Target, a DUF3168 domain-containing protein from the FCB group: MTALEKFQAERSRISEALNLAGVAETLYNKDNIPKNLPCAILILDSETGKHGTSRQYVDTDIAWTVFLIVNAHNVTDPDSELYTLKEKFRSYYQKLMNRDLPSIEFYTSRVDGTRLVRIAKIDLLKSGTGAGS

Starting design, a 90-residue minibinder: MTTKELIEYLEEQAEKHKDFLYKKAEEVAKKKGLTQDEMVDAAYNITKETLAKVTADVNPSDLNKREQDALNDIWADNFMAALKYIRKNQ

In silico complex, binder last:
Amino acid sequence: MTALEKFQAERSRISEALNLAGVAETLYNKDNIPKNLPCAILILDSETGKHGTSRQYVDTDIAWTVFLIVNAHNVTDPDSELYTLKEKFRSYYQKLMNRDLPSIEFYTSRVDGTRLVRIAKIDLLKSGTGAGS
Amino acid sequence: MTTKELIEYLEEQAEKHKDFLYKKAEEVAKKKGLTQDEMVDAAYNITKETLAKVTADVNPSDLNKREQDALNDIWADNFMAALKYIRKNQ
Repeated sequence: MTALEKFQAERSRISEALNLAGVAETLYNKDNIPKNLPCAILILDSETGKHGTSRQYVDTDIAWTVFLIVNAHNVTDPDSELYTLKEKFRSYYQKLMNRDLPSIEFYTSRVDGTRLVRIAKIDLLKSGTGAGS
Repeated sequence: MTTKELIEYLEEQAEKHKDFLYKKAEEVAKKKGLTQDEMVDAAYNITKETLAKVTADVNPSDLNKREQDALNDIWADNFMAALKYIRKNQ
């Protein structure tokens, strides 16, 4: 499997878990303005070599960041909606990838300068925590 | 057996048992009108059965991190294949 094929496969698996969790759309660029909520933004974060006996890496681990975004404007309990979406994503992600979500940060923001949203930022792991299970 | 050789063996076994995976997915897909949870549960069970055949001669607890990562990739690939087949035929 080439590095490009690995990138494509991993992004497809994460996107499938997001789709199963019920996001209305998945974006691949932070600067894209979501048209429909809830949505996800899936970003390539980093790449780390596993084995190198020379100046070249033989294999790599890809780290991803997922942002889950729900509407918070005129919503009584947007945290409940966001936590539910996160738990659905965690469940499907575990089934597909045999991995847990390692760390999640929750915060409030605005999309397009106007729409109030609640966001879960999920760092999908690099090697060393659940990558080998 | 080296890690490279074991990973190649597991990948060969996964290819060998692809027919079993698709046969089971086809049997499930004959049931029209499945909910998402029913399709996911079926894909999970098909993957579990297929991976039992893939690892029939290997003790999963003896795998190192790289070998386990390769097995997890085989798991994800089989799950995606089964789920996509079932969904496409609904």

All structures and outcomes described here are computed predictions that have not been checked by experiment.

One would expect the P60T, A76S, K84D mutant to bind the target more tightly than the starting design. On binder helix 3, S76 keeps the alanine's contact with target R13 and adds a hydrogen bond to the backbone of target L96. Loop position 60 has no lasting contact either way, and D84 gives up the lysine's faint contact with target S12. The new hydrogen bond is the likeliest source of the gain, though it is not tested alone. This mutant becomes the parent sequence.

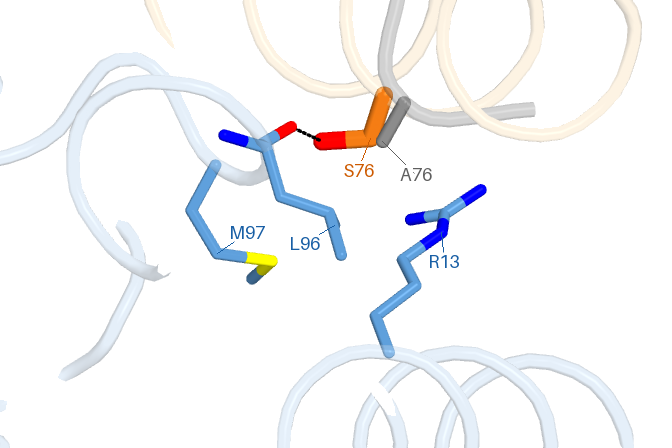
A76S with target R13, L96 and M97, showing the old side chain in gray, the new one in orange and target residues in blue. Each close-up shows one of several predicted models, with close polar atoms joined by dashes; only those that persist from model to model count as bonds in the text.

The binder is changed by W75F, and a large impairment of binding is predicted. The helix 3 tryptophan lies against target N98 and hydrogen-bonds to the backbone of target K95. Phenylalanine keeps the packing but has no ring NH to donate, which suggests that an aromatic ring alone is not enough here. W75 stays.

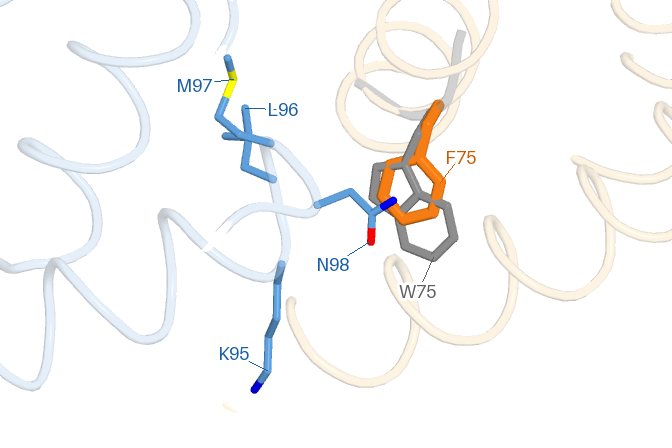
W75F with target K95, L96, M97 and N98.

Carrying Q68L, D69Y and D73E, all on helix 3, the modelled complex appears less stable than that of the parent sequence. Y69 removes a negative charge near target D61, rests against target K6 and hydrogen-bonds to target E10. E73, like the aspartate, pairs with target R13 while sitting near the like-charged E10, and position 68 has no persistent contact before or after. These mostly favorable contacts do not explain the loss. The changes are dropped.

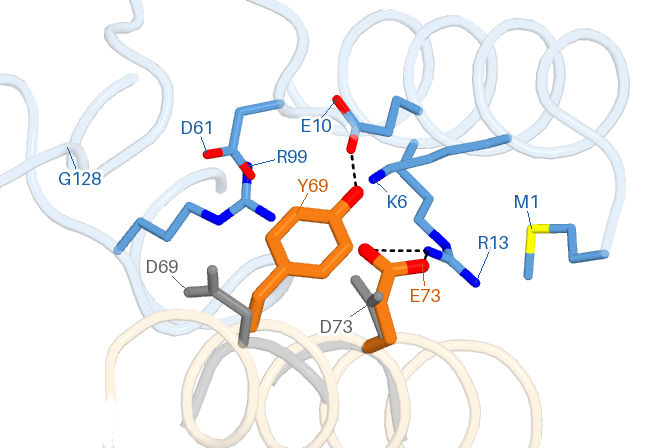
D69Y and D73E with nearby target residues, including K6, E10, R13 and D61.

The Q36W, V40Y, W75H mutant, modelled with the target, is seemingly a weaker binder. On helix 2, W36 packs against target E16 and L20 but loses the glutamine's hydrogen bonds to target Y92 and the L20 backbone. Y40 keeps the valine's contacts, reaches target K95 and bonds to the Y92 backbone, while H75 preserves the tryptophan's interactions. The binder shifts, breaking its R66 and D73 salt bridges to target D59 and R13. The added bulk on helix 2 may be displacing it, and the parent sequence is retained.

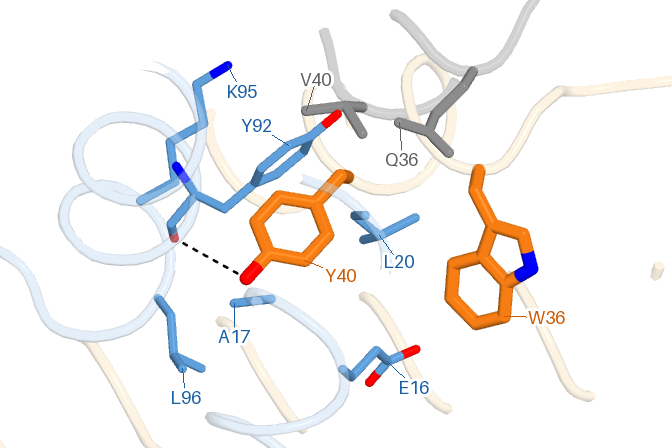
V40Y and Q36W with target E16, A17, L20, Y92, K95 and L96.

The L83F mutant is expected to bind more tightly than the parent sequence. Leucine at this helix 3 position only grazes target E16 and L20, whereas phenylalanine settles against L20. The larger ring probably closes a gap and buries more nonpolar surface. L83F joins the parent sequence.

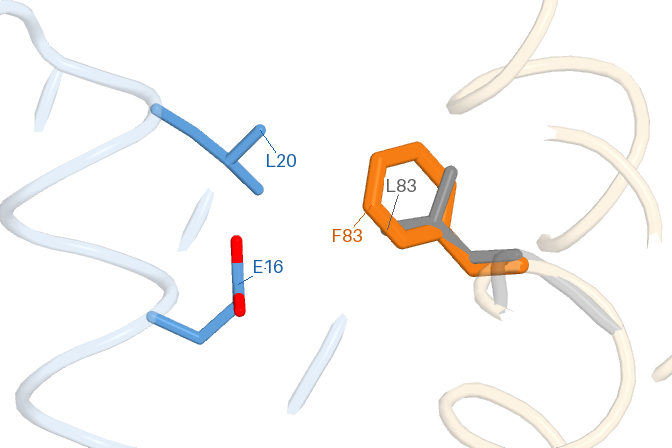
L83F with target E16 and L20.

With R66Q, F79M and M80V on helix 3, the prediction is a severe loss of binding. Q66 gives up the arginine's salt bridge with target D59 and only brushes target H51. M79 still covers target K95 and L96, but the short V80 loses the methionine's packing against target E16 and L96. The lost charge pair and the lost packing could both contribute. None of the changes is kept.

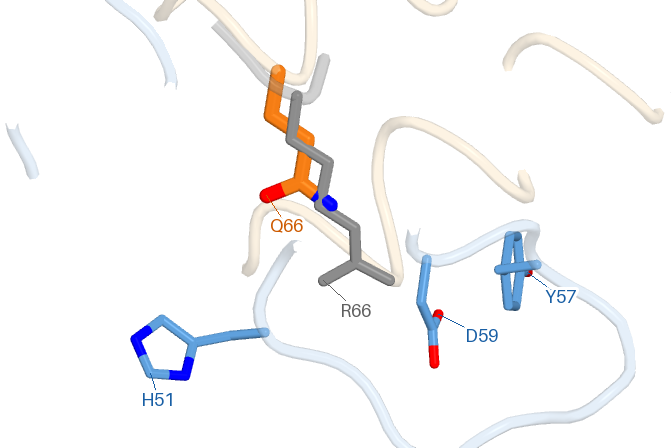
R66Q with target H51, Y57 and D59.

Bearing R66M, D73Q and R87H, the predicted complex looks far less stable. Each change removes a helix 3 salt bridge, to target D59, R13 and E16 respectively. The binder moves, and its N72 loses a hydrogen bond to target N98. A new pairing of binder D69 with target K6 apparently cannot compensate. Charge pairing seems to matter along this helix, although the share of each pair is unresolved. The parent sequence stands.

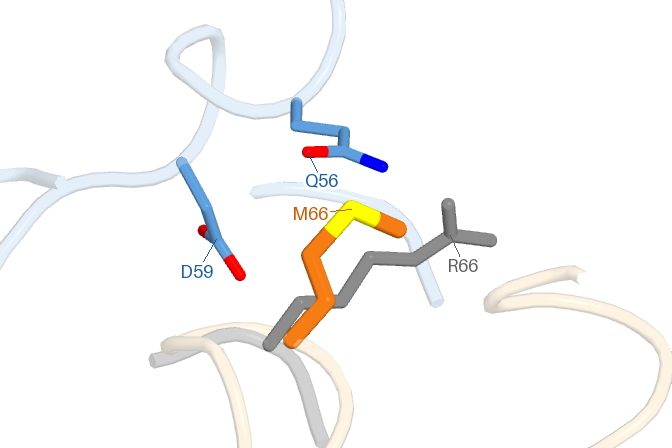
R66M with target Q56 and D59, with the old binder superimposed on the new pose.

Modelled with the target, the E8D mutant is seemingly no different as a binder. E8, on helix 1, only skims target Q56, and the shorter aspartate makes no lasting contact. In this parent sequence there is probably little to lose at the position. E8 is retained.

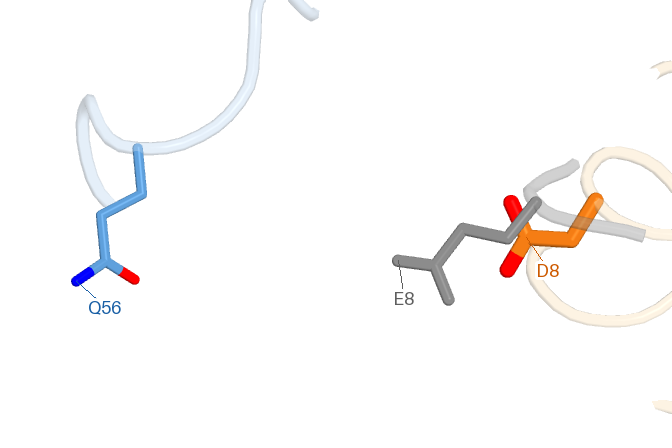
E8D with target Q56.

One would expect the D37E mutant to bind about as tightly as the parent sequence. Both acids hydrogen-bond from helix 2 to target Y92, and the longer glutamate also leans on it. Elsewhere, binder N72 gains contact with target R99 while binder D73 loses its salt bridge to target R13. Either acid seems able to serve Y92, and D37 remains.

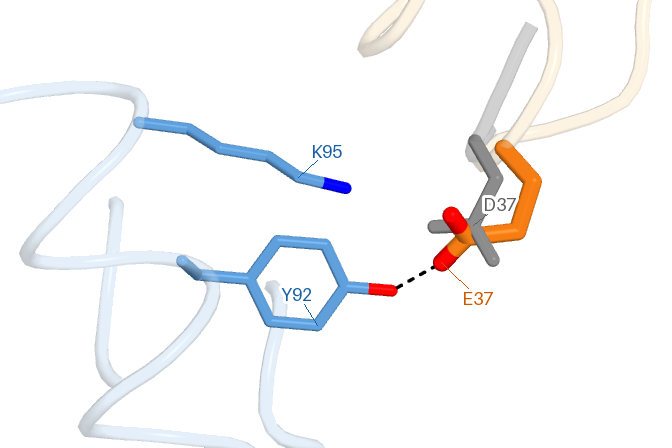
D37E with target Y92 and K95.

The binder is changed by E11I, and the predicted result is enhanced binding. The helix 1 glutamate has only marginal contact with target Y57, while isoleucine packs against both Q56 and Y57 in that target loop. Binder E8 now lies against the same residues and hydrogen-bonds to target S54, although the salt bridge from binder D73 to target R13 is lost. A nonpolar side chain plausibly suits the tyrosine ring and helps seat helix 1 on the loop. E11I is carried forward.

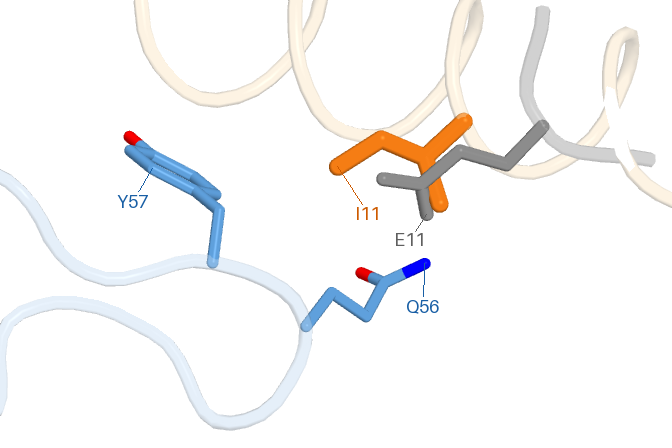
E11I with target Q56 and Y57.

Carrying V40A, the complex is computed to be less stable than that of the parent sequence. Valine on helix 2 spans target L20 and Y92, but alanine reaches only Y92. The binder repositions, and its E8 loses hold of target S54, Q56 and Y57. The valine's extra methyl groups probably fill this hydrophobic patch and steady the binder's placement, so V40 stays.

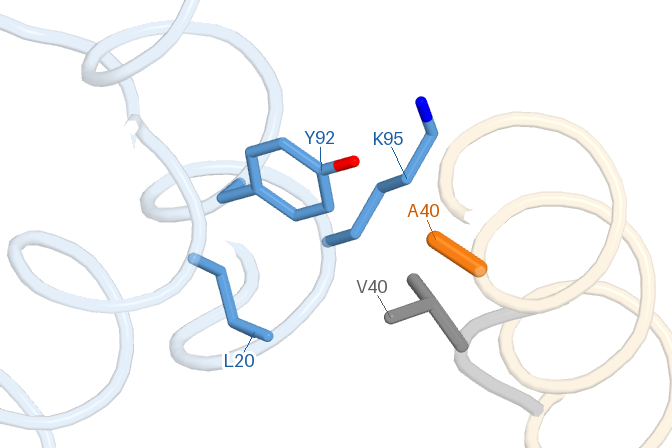
V40A with target L20, Y92 and K95.

In the model, the I11K mutant is a weaker binder. Lysine makes no sustained contact where isoleucine meets target Q56 and Y57. Its helix 1 neighbors also let go, I7 of target Y57 and E8 of target S54 and Q56. Since both glutamate and lysine do worse than isoleucine, this site seems to prefer nonpolar packing to a charge of either sign. I11 is kept.

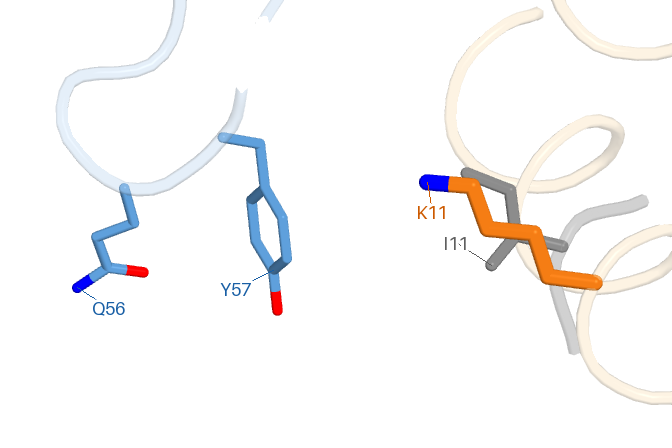
I11K with target Q56 and Y57.

The E8K, E12R, N72F mutant is expected to bind more weakly than the parent sequence. On helix 1, K8 loses the glutamate's hydrogen bond to target S54 and its packing with target Q56 and Y57, and R12 loses a glancing contact with Q56. On helix 3, F72 lies against target N98 and R99 but cannot make the asparagine's hydrogen bond to N98. Either the loosened helix 1 or that missing bond could account for the decline. The mutant is set aside.

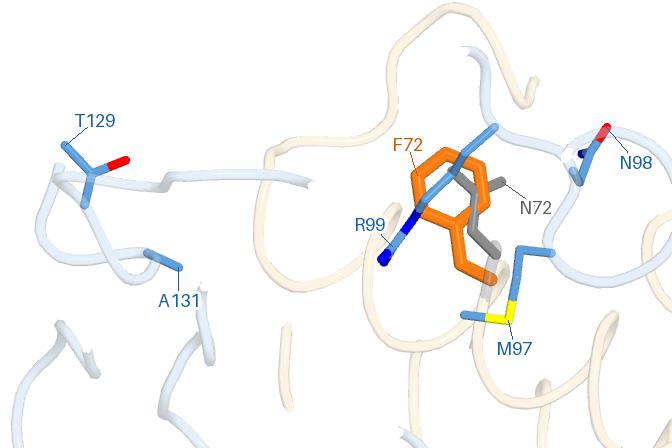
N72F with nearby target residues, including M97, N98 and R99.

The change R87E brings a large predicted impairment of binding. The arginine, near the end of helix 3, forms a salt bridge with target E16. Glutamate has no stable contact and would be repelled if it came close. Farther away, binder I11 comes off target Q56 and Y57. This single change points to a need for positive charge opposite E16, consistent with the earlier mutant containing R87H. R87 stays.

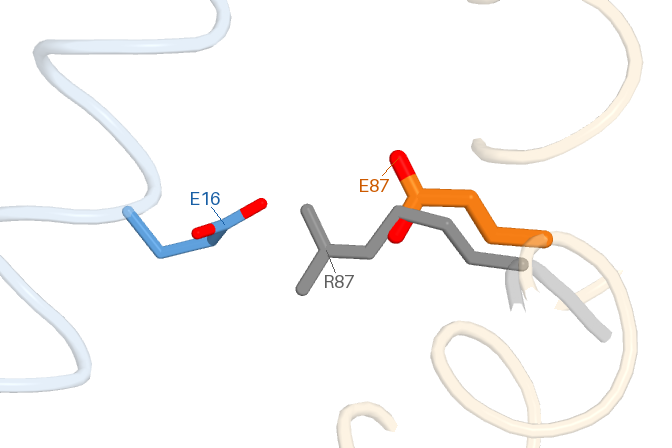
R87E with target E16.

With E8D, Q68N and F79L, the modelled complex appears much less stable. D8 loses the glutamate's contacts with target S54, Q56 and Y57, so a change that was neutral before E11I may now carry a cost. On helix 3, N68 trades packing against target G128 for a hydrogen bond to the backbone of target G130, and L79 keeps contact with target L96 but not K95. Binder D69 also loses a salt bridge to target R99. No single change can be blamed, and all are discarded.

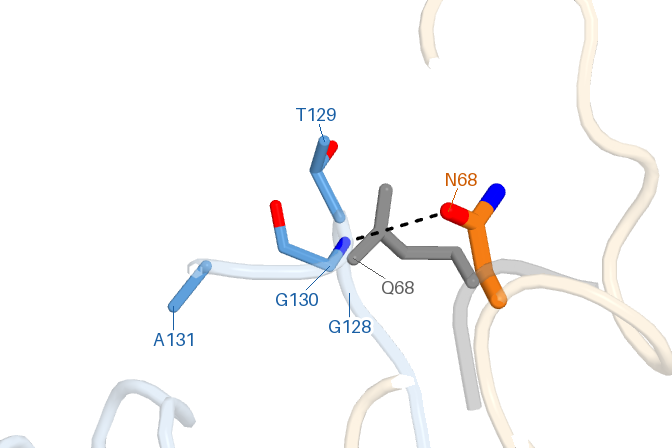
Q68N with target G128, T129, G130 and A131.

The E8A, Q36M, M80Y mutant is, by prediction, a far weaker binder. A8 makes no lasting contact with the target loop. M36 still touches target L20 but loses the glutamine's hydrogen bonds. Y80 keeps the methionine's contacts with target E16 and L96 and adds target R13, yet the binder shifts and its I7 and I11 lose packing. Lost polar anchors, the bulkier ring, or both may be responsible. The parent sequence is unchanged.

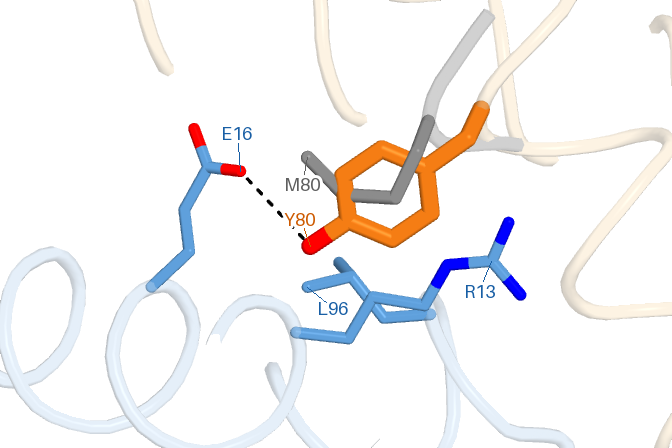
M80Y with target R13, E16 and L96.

One would expect the Q36L, L71S, N72S mutant to bind much more weakly than the parent sequence. L36 retains packing against target L20 without the hydrogen bonds to its backbone and to target Y92. Position 71, on helix 3, has no regular contact either way. S72 exchanges the bond to target N98 for bonds to target R99 and the M97 backbone, and binder I7 and E8 lose contacts with the target loop. Every mutant replacing Q36 does worse, which suggests that its amide matters, though it is never changed alone. These changes are not adopted.

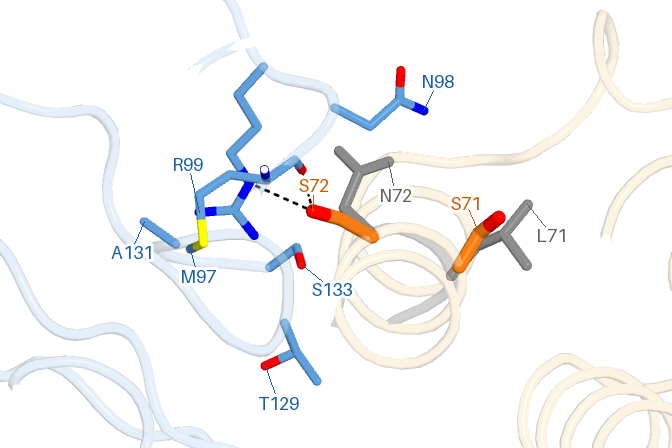
N72S and L71S with nearby target residues, including M97, N98 and R99.

The best design carries E11I, P60T, A76S, L83F and K84D. It is predicted to bind far better than the starting design, with a confidently modelled interface.

Final sequence: MTTKELIEYLIEQAEKHKDFLYKKAEEVAKKKGLTQDEMVDAAYNITKETLAKVTADVNTSDLNKREQDALNDIWSDNFMAAFDYIRKNQ

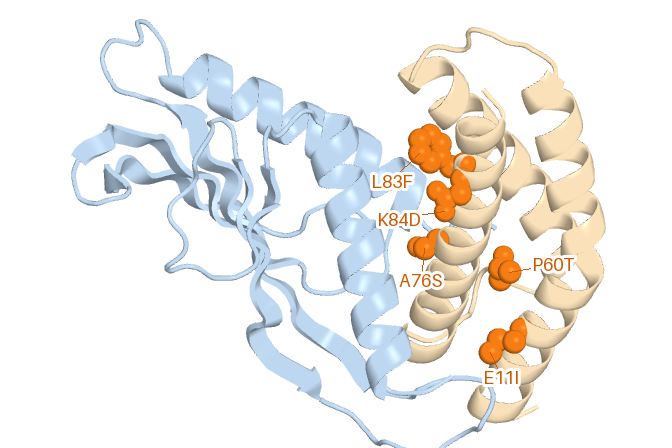
The whole final complex, with the target in pale blue, the binder in pale orange and the side chains that differ from the start as orange spheres.

For this target, the predictions favor well-fitted nonpolar side chains at binder positions 11, 40 and 83: isoleucine against target Q56 and Y57, valine across target L20 and Y92, and phenylalanine on L20. Binder F79 and M80 cover target L96, though the evidence for them comes from combined changes.

Around this packing, the predictions favor specific polar partners. The clearest are binder W75, donating a hydrogen bond to the target K95 backbone, and binder R87, pairing with target E16. Position 37 accepts either acid opposite target Y92. Less firmly established are the binder's S76 at the target L96 backbone, Q36 at target L20 and Y92, N72 at target N98, R66 at target D59, and E8 at target S54 once I11 is present.

The predictions argue against a charge at binder position 11, a smaller side chain at 40, a ring without a hydrogen-bond donor at 75 and an acid at 87. They also discourage giving up hydrogen bonds or salt bridges for extra bulk, since mutants that gain contacts locally often lose others across the interface.